# Questions and Answers on a Minibinder for a Rap1a Immunity Protein Domain

What is the target? It is a Rap1a immunity protein domain-containing protein from Rhizobiaceae, and the sequence shown may be only one domain of it.

Target sequence: MTRLFLAASLLIGASPAFALSGAELQQQDRSFAMGYVQGQIEFWLSTWDDDAEARARKARQTTCINNGQIAPGTFLDTVVAYMSRNPKRLSEPAVAAVLQTLGEICGE

What does the site look like? It is mostly helical and largely greasy, with L11, F32, M34, F43 and W44 among its residues. Acidic residues (D29, E42, D49, D50) sit among them, and the loop residue W48 offers a broad aromatic surface.

What is the starting point? It is a minibinder of 84 residues that meets the target with two helices, called helix 1 and helix 2 below.

Starting design: DLEELLLYYLERARKIMEKFFEEFEEQLAELLGKNDDDYDEDYIKYLLARGVGFIYFAQQFLEFLKNRLKKEEKKKKKKKKKKK

Here is the predicted structure of the unmutated complex.
């Protein structure tokens, strides 16, 4: 009970305060930023859409990540580079830059 | 069939979240059981952040699904009224 309550408290407290923008992601400690991006990729690639094209795209991206063994640090550095080329993403939720970077590395 | 697909995604999302939290709780319990000289602050930060990023996106996805269901319910009501 106590350990479940502690975990739930962290998750409840994190949800509204951790909707990070691209700029806020860059300000985070590197280990935190790496995990944040990795968790978003893991959820995104675990979902399936009713659109066959979208399903095929996620399957290709999953294969790309798994076969390429792309390190979380390398992926984070690529996301940061993407935002340098696309500064409008700094004021948007970081997940937008994450998904666009995934598409650039692994194809759309 | 849209309703069947949405129910599939909701059940899949529930299973993914359950599995993630089971693994996360297990990994956290292992770290708390280690003595101080095995402590890896960077890995703990990474693991916690992974949970935050995962949960945030999962919440956005579930909100998207909920809004699609509401739109389809309104669409069905309009078609029913037009046929009458």
């Amino acid at each position: 009970m106590t350990r479940l309550f502690l975990a739930a408290s962290l998750l409840i407290g994190a949800s509204p305060a951790f909707a990070l923008s691209g700029a806020e992601l860059q300000q985070q400690d590197r280990s935190f930023a790496m995990g944040y991006v990795q968790g978003q990729i893991e959820f995104w690639l675990s979902t399936w859409d009713d659109d066959a094209e979208a399903r095929a795209r996620k399957a290709r991206q999953t294969t790309c990540i798994n076969n390429g063994q792309i390190a979380p640090g390398t992926f984070l550095d690529t996301v940061v580079a993407y935002m340098s080329r696309n500064p409008k993403r700094l004021s948007e939720p970081a997940v937008a830059a994450v998904l666009q970077t995934l598409g650039e590395i692994c194809g759309e | 069939d849209l309703e069947e697909l949405l129910l599939y995604y909701l059940e899949r999302a529930r299973k993914i979240m359950e599995k993630f939290f089971e693994e996360f709780e297990e990994q956290l319990a292992e770290l708390l059981g280690k003595n101080d000289d095995d402590y890896d602050e960077d890995y703990i930060k990474y693991l916690l952040a992974r949970g935050v990023g995962f949960i945030y996106f999962a919440q956005q996805f579930l909100e998207f699904l909920k809004n699609r269901l509401k739109k389809e319910e309104k669409k069905k009501k309009k078609k029913k009224k037009k046929k009458k």

How is each variant judged? Structures and outcomes alike are computed by a model that scores predicted complexes; nothing here has been measured. Each variant is compared with the best design so far, and replaces it only if predicted to be better.

## 1. F57M

Is the F57M variant a weaker or stronger partner for the target?

Result: Stronger, it appears; the model predicts a plain gain, and M57 is carried forward. Position 57 is on helix 2. The original phenylalanine lies against the target's Q40, F43, W44, V95 and L99. Methionine keeps all of these but L99, while the binder's I16 newly touches F43 and Y56 reaches V95. A likely reason is that a flexible, greasy side chain suits this mostly nonpolar pocket and lets its neighbors settle closer.

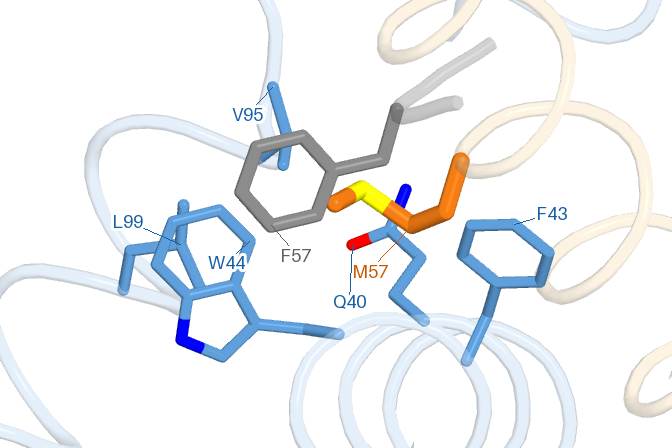
Close-up of F57M, with the old side chain in gray, the new one in orange and the target's Q40, F43, W44, V95 and L99 in blue. Dashes in these pictures mark polar contacts in a single prediction; a bond that most other predictions lack is treated as absent in the text.

## 2. A58L and Q59R

With respect to the target, is the variant carrying A58L and Q59R predicted to be an improvement on the best design so far?

Result: No, roughly equal, so neither replacement is kept. Both positions are on helix 2. L58 touches the target's F43, just as alanine does. At 59, glutamine's hydrogen bond to the backbone of L11 gives way to arginine packing against P16. Elsewhere, the binder's Y8 and Y9 lose some contacts around W48, D49 and D50. Perhaps small gains and losses cancel, but the pair cannot be separated.

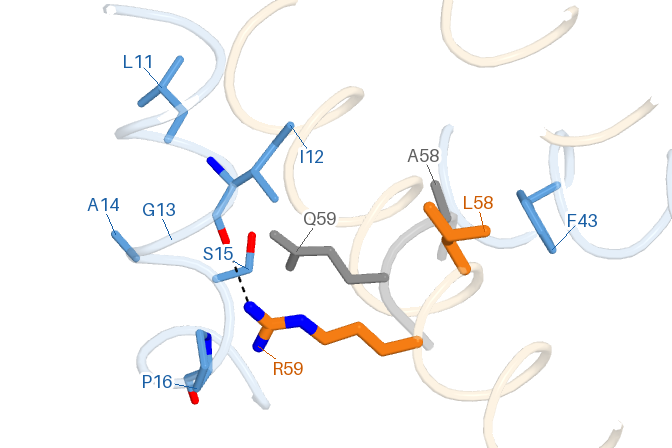
Close-up of A58L and Q59R, with the target's L11, I12, G13, A14, S15, P16 and F43.

## 3. Y46F, A49G and I55K

Y46F, A49G and I55K together: keep or toss, binding-wise?

Result: Keep; predicted binding plainly improves, and all three are carried forward. All sit on helix 2. F46 holds the same target neighbors as tyrosine did: M34, G35, Q38 and P72. G49 gives up side-chain packing on F32, G35 and Y36, but its backbone now hydrogen-bonds with that of Y36. I55 had no steady contact, whereas K55 hydrogen-bonds to the backbone of L10, L11, G13 and S15. The new polar contacts plausibly help, though the trial cannot say which replacement matters most.

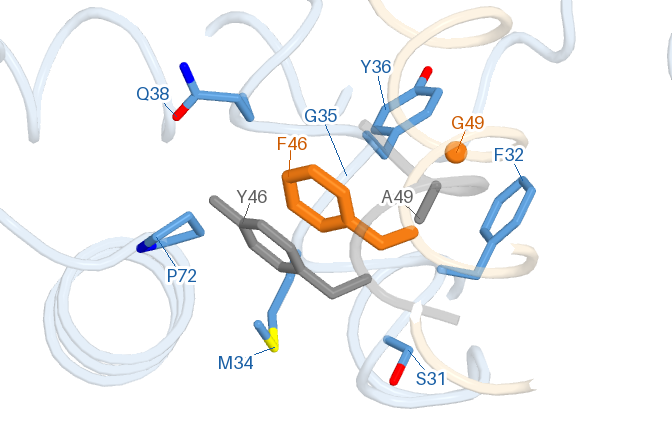
Close-up of Y46F and A49G, with the target's S31, F32, M34, G35, Y36, Q38 and P72.

## 4. F54Y

Is the F54Y variant a weaker or stronger partner for the target?

Result: Weaker, it appears, by a plain margin in the prediction; F54 stays. This helix 2 residue rests on the target's G39, E42 and F43, and tyrosine touches the same three. What disappears lies elsewhere: the binder's I16 no longer meets F43, nor V52 L11. The added hydroxyl may be unwelcome in a spot that phenylalanine already fills, but the local contacts don't show why.

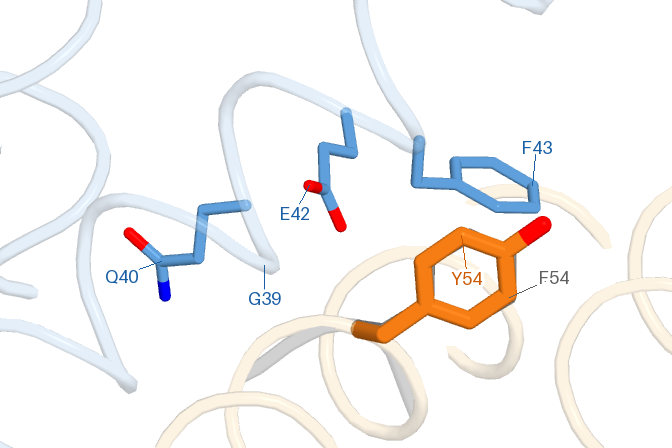
Close-up of F54Y, with the target's G39, Q40, E42 and F43.

## 5. K66Q and K70M

Would the variant carrying K66Q and K70M be predicted to improve on the best design so far?

Result: Yes, a plain improvement, and both replacements are carried forward. They lie far along helix 2, where neither the old lysines nor the new side chains have a steady target contact. The interface therefore doesn't explain the gain. The pair removes two positive charges from a lysine-rich stretch, which may ease repulsion within the binder, but that is only a guess.

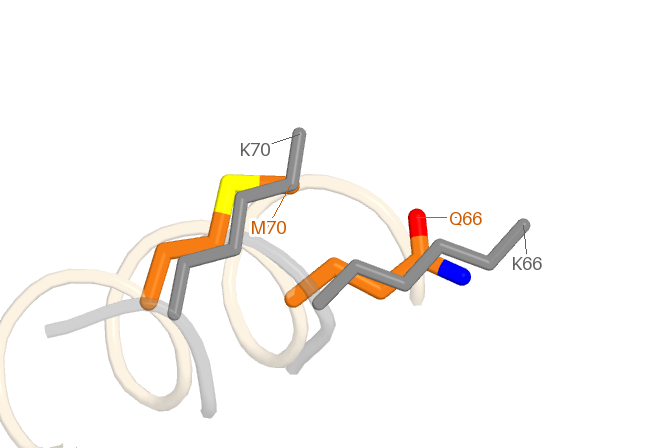
Close-up of K66Q and K70M, where no target residue is close enough to be drawn.

## 6. F54H, Y56A and K74E

F54H, Y56A and K74E together: keep or toss, binding-wise?

Result: Toss; predicted binding worsens by a large margin. All three positions are on helix 2. H54 still meets the target's G39 and F43 but no longer E42. A56 loses tyrosine's packing on A19 and V95, touching Y36 instead. Position 74 has no steady contact before or after. The whole pose shifts too, so the loss can't be assigned to one replacement. Less greasy surface at 54 and 56 is a reasonable suspect.

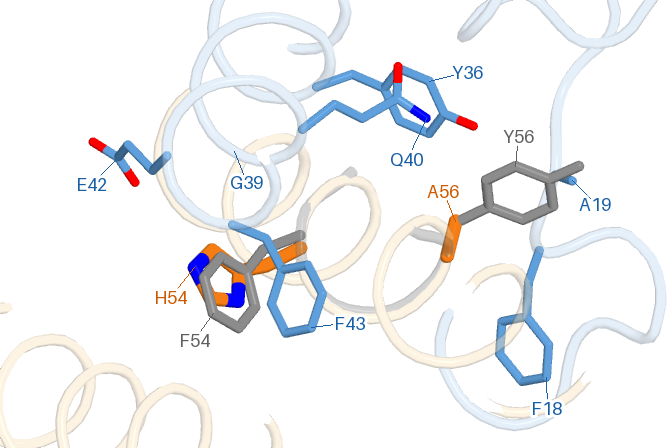
Close-up of F54H and Y56A, with the target's F18, A19, Y36, G39, Q40, E42 and F43.

## 7. F54H

Is the F54H variant a weaker or stronger partner for the target?

Result: Weaker, it appears, and by a large predicted margin; F54 stays. Here histidine is tested alone. It keeps its packing on the target's G39 and F43 and gains a hydrogen bond to E42, yet the binder's R50 stops packing on E42. The new hydrogen bond evidently doesn't compensate in the model. Histidine is more polar than phenylalanine, which probably suits the greasy face of F43 less well.

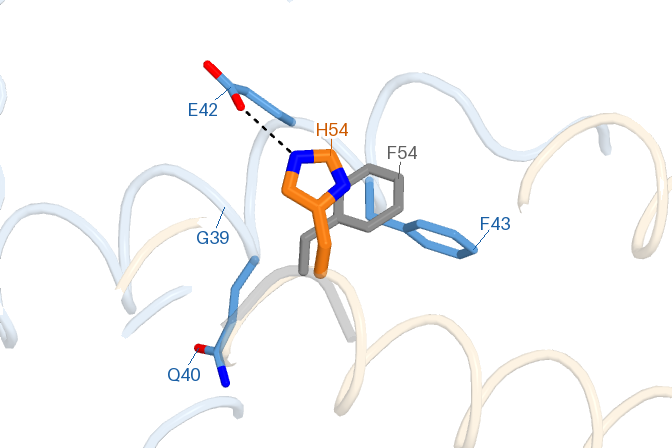
Close-up of F54H, with the target's G39, Q40, E42 and F43.

## 8. M17L and V52A

Is the variant carrying M17L and V52A predicted to be an improvement on the best design so far?

Result: No, a step backward, and a large one in the prediction. M17, on helix 1, has only a marginal contact with the target's F43; L17 packs on L11 instead. V52, on helix 2, touches L11, F18, F32 and Y36, while alanine keeps only F18 and Y36. The smaller side chain probably leaves greasy surface uncovered, but the two replacements were not tested apart.

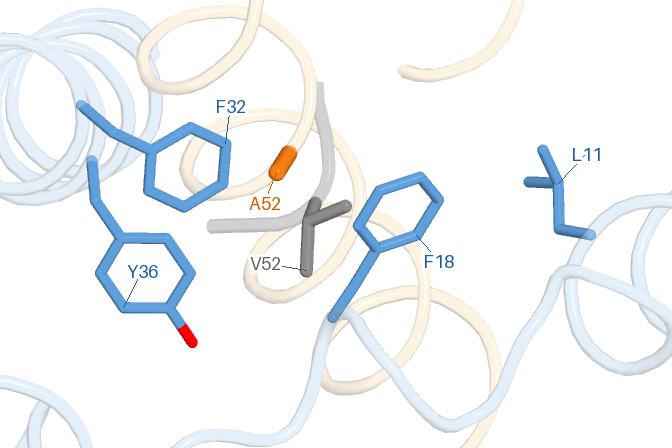
Close-up of V52A, with the target's L11, F18, F32 and Y36.

## 9. F54H, A58F and E73Y

F54H, A58F and E73Y together: keep or toss, binding-wise?

Result: Toss; predicted binding worsens by a large margin. All are on helix 2. H54 again swaps packing on the target's E42 for a hydrogen bond to it. F58 packs on F43, as alanine does, and position 73 has no steady contact either way. F54H alone already brought a large drop, so it could account for this one; the other two remain unresolved.

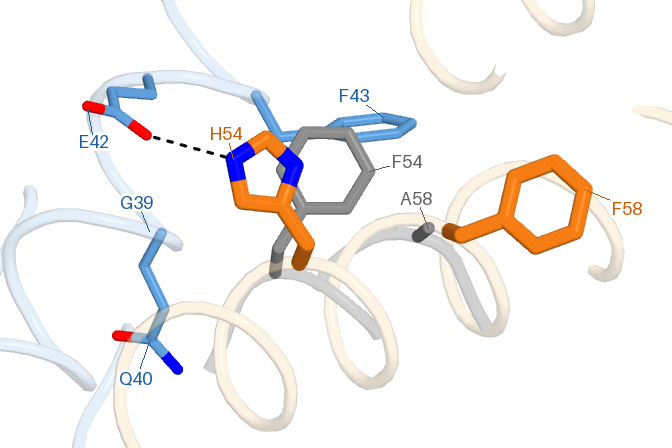
Close-up of F54H and A58F, with the target's G39, Q40, E42 and F43.

## 10. F54H and A58F

Is the variant carrying F54H and A58F a weaker or stronger partner for the target?

Result: Weaker, it appears, again by a large predicted margin. This time H54 packs on all three of phenylalanine's target neighbors, G39, E42 and F43, and F58 still touches F43. The binder's F61 loses T47, while I16 gains it. Since the contacts at 54 survive, histidine's polarity seems a likelier problem than lost reach. The larger ring at 58 brings no visible rescue.

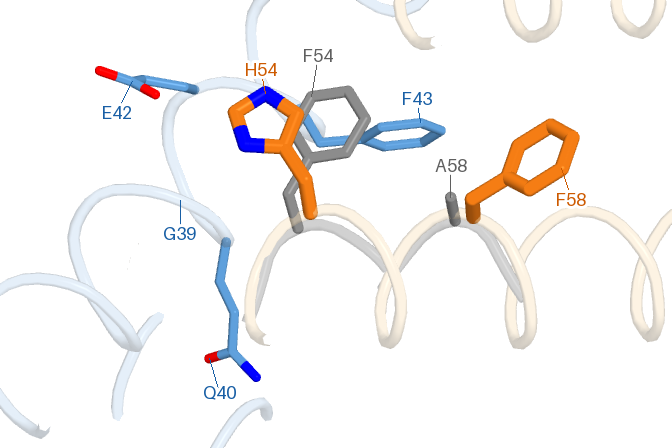
Close-up of F54H and A58F, with the target's G39, Q40, E42 and F43.

## 11. L48E

Is the L48E variant predicted to be an improvement on the best design so far?

Result: No, a plain step backward, so L48 stays. On helix 2, leucine packs on the target's A7 and F32. Glutamate keeps F32 but trades A7 for L6. Placing a negative charge among these greasy residues probably costs more than the remaining contact returns.

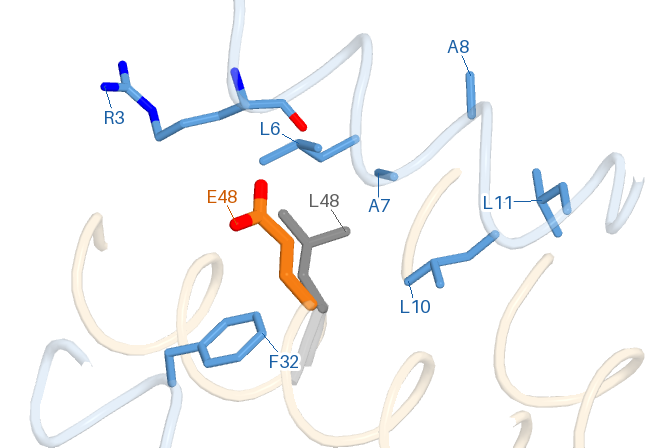
Close-up of L48E, with the target's R3, L6, A7, A8, L10, L11 and F32.

## 12. Y9K, F21L and A58F

Y9K, F21L and A58F together: keep or toss, binding-wise?

Result: Toss; predicted binding plainly worsens. Y9, on helix 1, packs on the target's W48, D49 and D50 and hydrogen-bonds to both acids. K9 keeps only a salt bridge with D50. L21, also on helix 1, packs on L11, which phenylalanine barely reached, and F58 on helix 2 meets F43 as before. Losing tyrosine's broad aromatic contact is a plausible cause, but the three replacements came together.

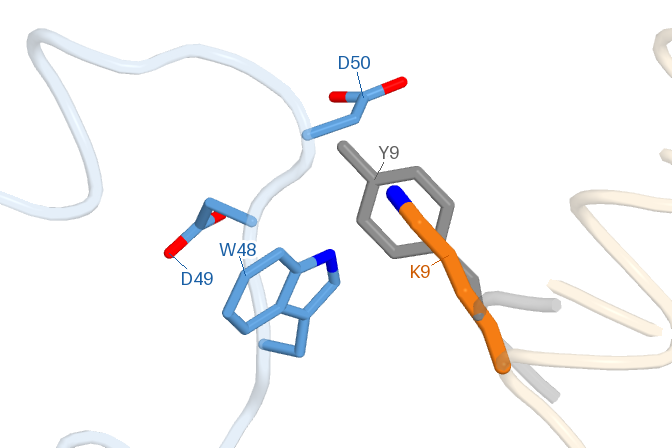
Close-up of Y9K, with the target's W48, D49 and D50.

## 13. L32Q

Is the L32Q variant a weaker or stronger partner for the target?

Result: Weaker, it appears, by a plain predicted margin; L32 stays. Leucine, on helix 1, packs on the target's M1, L4 and F5. Glutamine has no steady contact there. A polar side chain is probably a poor match for three greasy neighbors.

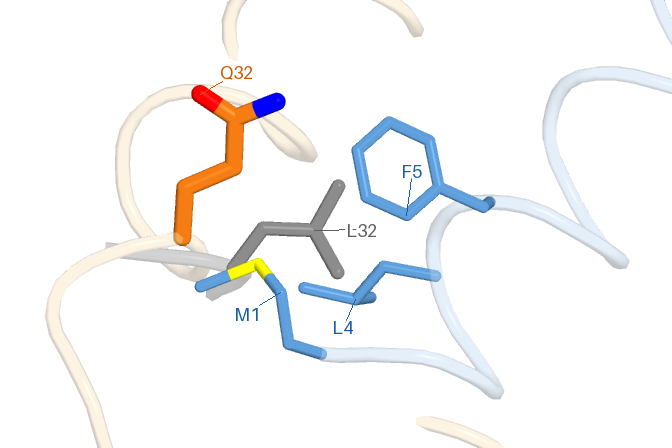
Close-up of L32Q, with the target's M1, L4 and F5.

## 14. F20L

Is the F20L variant predicted to be an improvement on the best design so far?

Result: No, a step backward, and a large one in the prediction; F20 stays. This is puzzling from the interface alone. On helix 1, phenylalanine only grazes the target's E42, and leucine has no steady contact. The binder's F61 also loses T47. These changes look too small for the drop; F20 may matter more for the binder's own packing, which the contacts can't confirm.

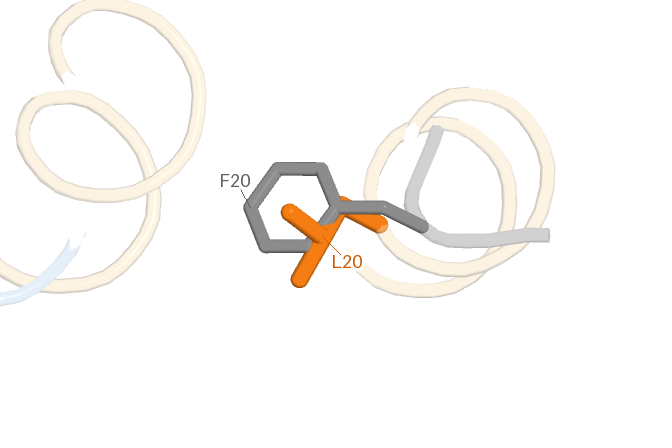
Close-up of F20L, with the old binder laid onto the new pose and no target residue close enough to be drawn.

## 15. L7E and L48E

L7E and L48E together: keep or toss, binding-wise?

Result: Toss; predicted binding worsens by a large margin. E48 on helix 2 keeps the target's F32 but loses A7. Position 7, on helix 1, has no steady contact before or after. L48E alone was plainly worse, so a charge at 48 probably contributes here too. Why the pair fares so badly is not clear from the contacts.

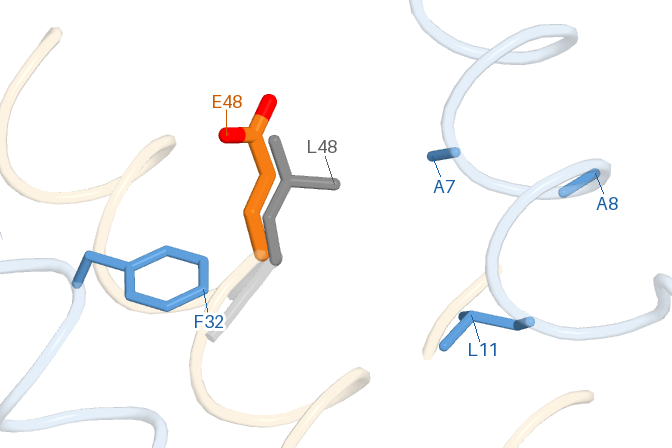
Close-up of L48E, with the target's A7, A8, L11 and F32.

## 16. F54Y

Is the F54Y variant, now with Q66 and M70 in the background, a weaker or stronger partner for the target?

Result: Weaker, it appears, this time by a large predicted margin; F54 stays. Tyrosine again packs on the target's G39, E42 and F43, and the binder's I16 again loses F43. The direction matches the earlier test of this replacement. An extra polar group may be poorly tolerated here, although the contacts at 54 look unchanged.

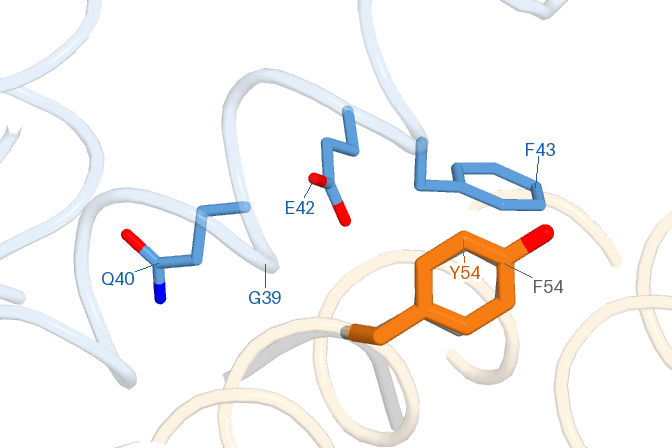
Close-up of F54Y, with the target's G39, Q40, E42 and F43.

## 17. E25Q and F54I

Is the variant carrying E25Q and F54I predicted to be an improvement on the best design so far?

Result: No, a step backward, and a large one in the prediction. I54 on helix 2 touches only the target's G39, losing E42 and F43. Position 25, on helix 1, has no steady contact either way. Isoleucine is greasy but lacks an aromatic ring, so it probably covers less of this surface, though E25Q was not tested alone.

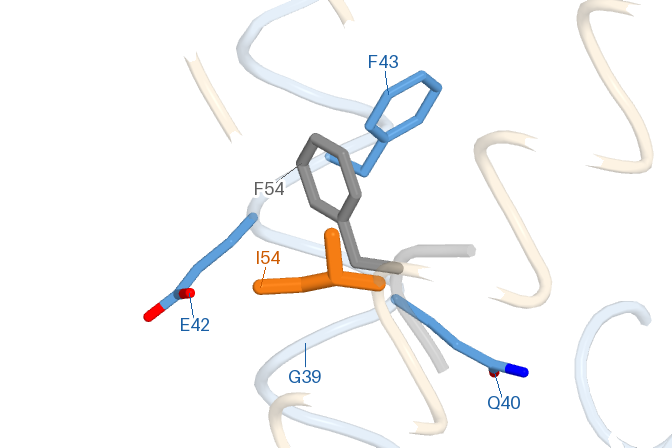
Close-up of F54I, with the target's G39, Q40, E42 and F43.

## 18. L32E and L48I

L32E and L48I together: keep or toss, binding-wise?

Result: Toss; predicted binding plainly worsens. E32 on helix 1 keeps the target's L4 but loses M1 and F5. I48 on helix 2 keeps F32 but loses A7. A charge beside greasy residues is a likely handicap at 32, in line with L32Q; the share owed to isoleucine is unknown.

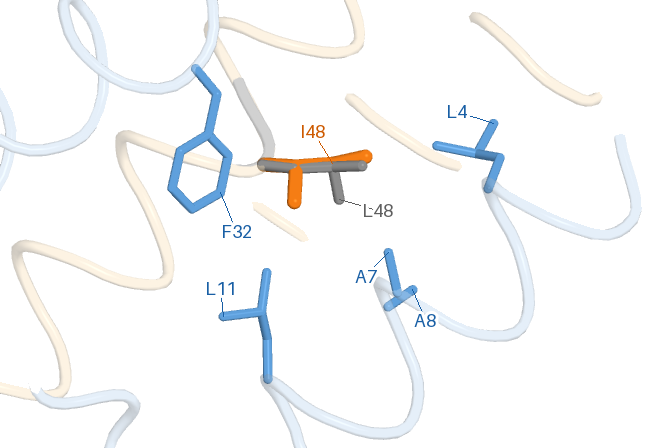
Close-up of L48I, with the target's L4, A7, A8, L11 and F32.

## Which design ends up best?

It is the variant from question 5, carrying F57M, Y46F, A49G, I55K, K66Q and K70M. It is predicted to be far better than the starting design.

Final design: DLEELLLYYLERARKIMEKFFEEFEEQLAELLGKNDDDYDEDYIKFLLGRGVGFKYMAQQFLEFLQNRLMKEEKKKKKKKKKKK

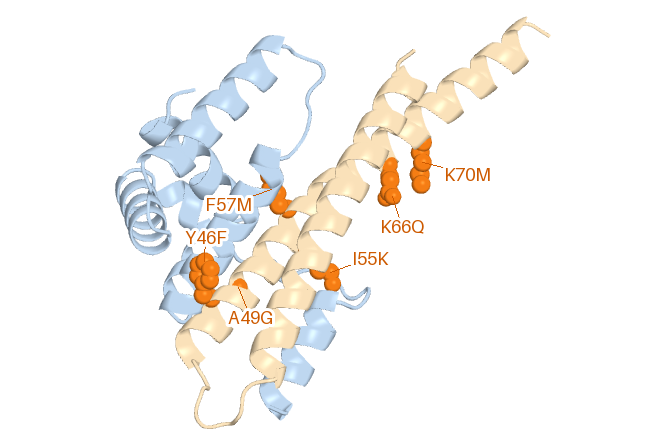
The whole final complex, with the target in pale blue, the binder in pale orange and the side chains that differ from the start as orange spheres.

## What does this target want from a binder?

The predictions favor a greasy helix 2 face framed by a few polar anchors. Position 54 is the clearest case: phenylalanine against G39, E42 and F43 outranks tyrosine and histidine, each tested alone, and isoleucine does no better in company. Matching phenylalanine's contacts is not enough there. At 57, methionine is favored over phenylalanine beside F43, W44 and V95.

Leucine is favored at 48 and 32, where the target offers A7 and F32, and M1, L4 and F5. Polar or charged side chains at these positions are best avoided. Valine at 52 and tyrosine at 9 and 56 also look worth keeping, but their replacements were only tested in combination.

Among the polar anchors, K45 pairs with D29 and R50 with E42 in the final model. K55 reaches backbone at L10, L11 and G13, and G49 meets the backbone of Y36. K55 and G49 arrived together with F46, so their separate worth is unknown. Position 58 sits on F43, yet larger side chains there never came with a predicted gain.

Finally, contacts aren't everything. F20 barely meets the target, yet the predictions strongly favor keeping it, and they favor Q66 with M70 although neither touches the target.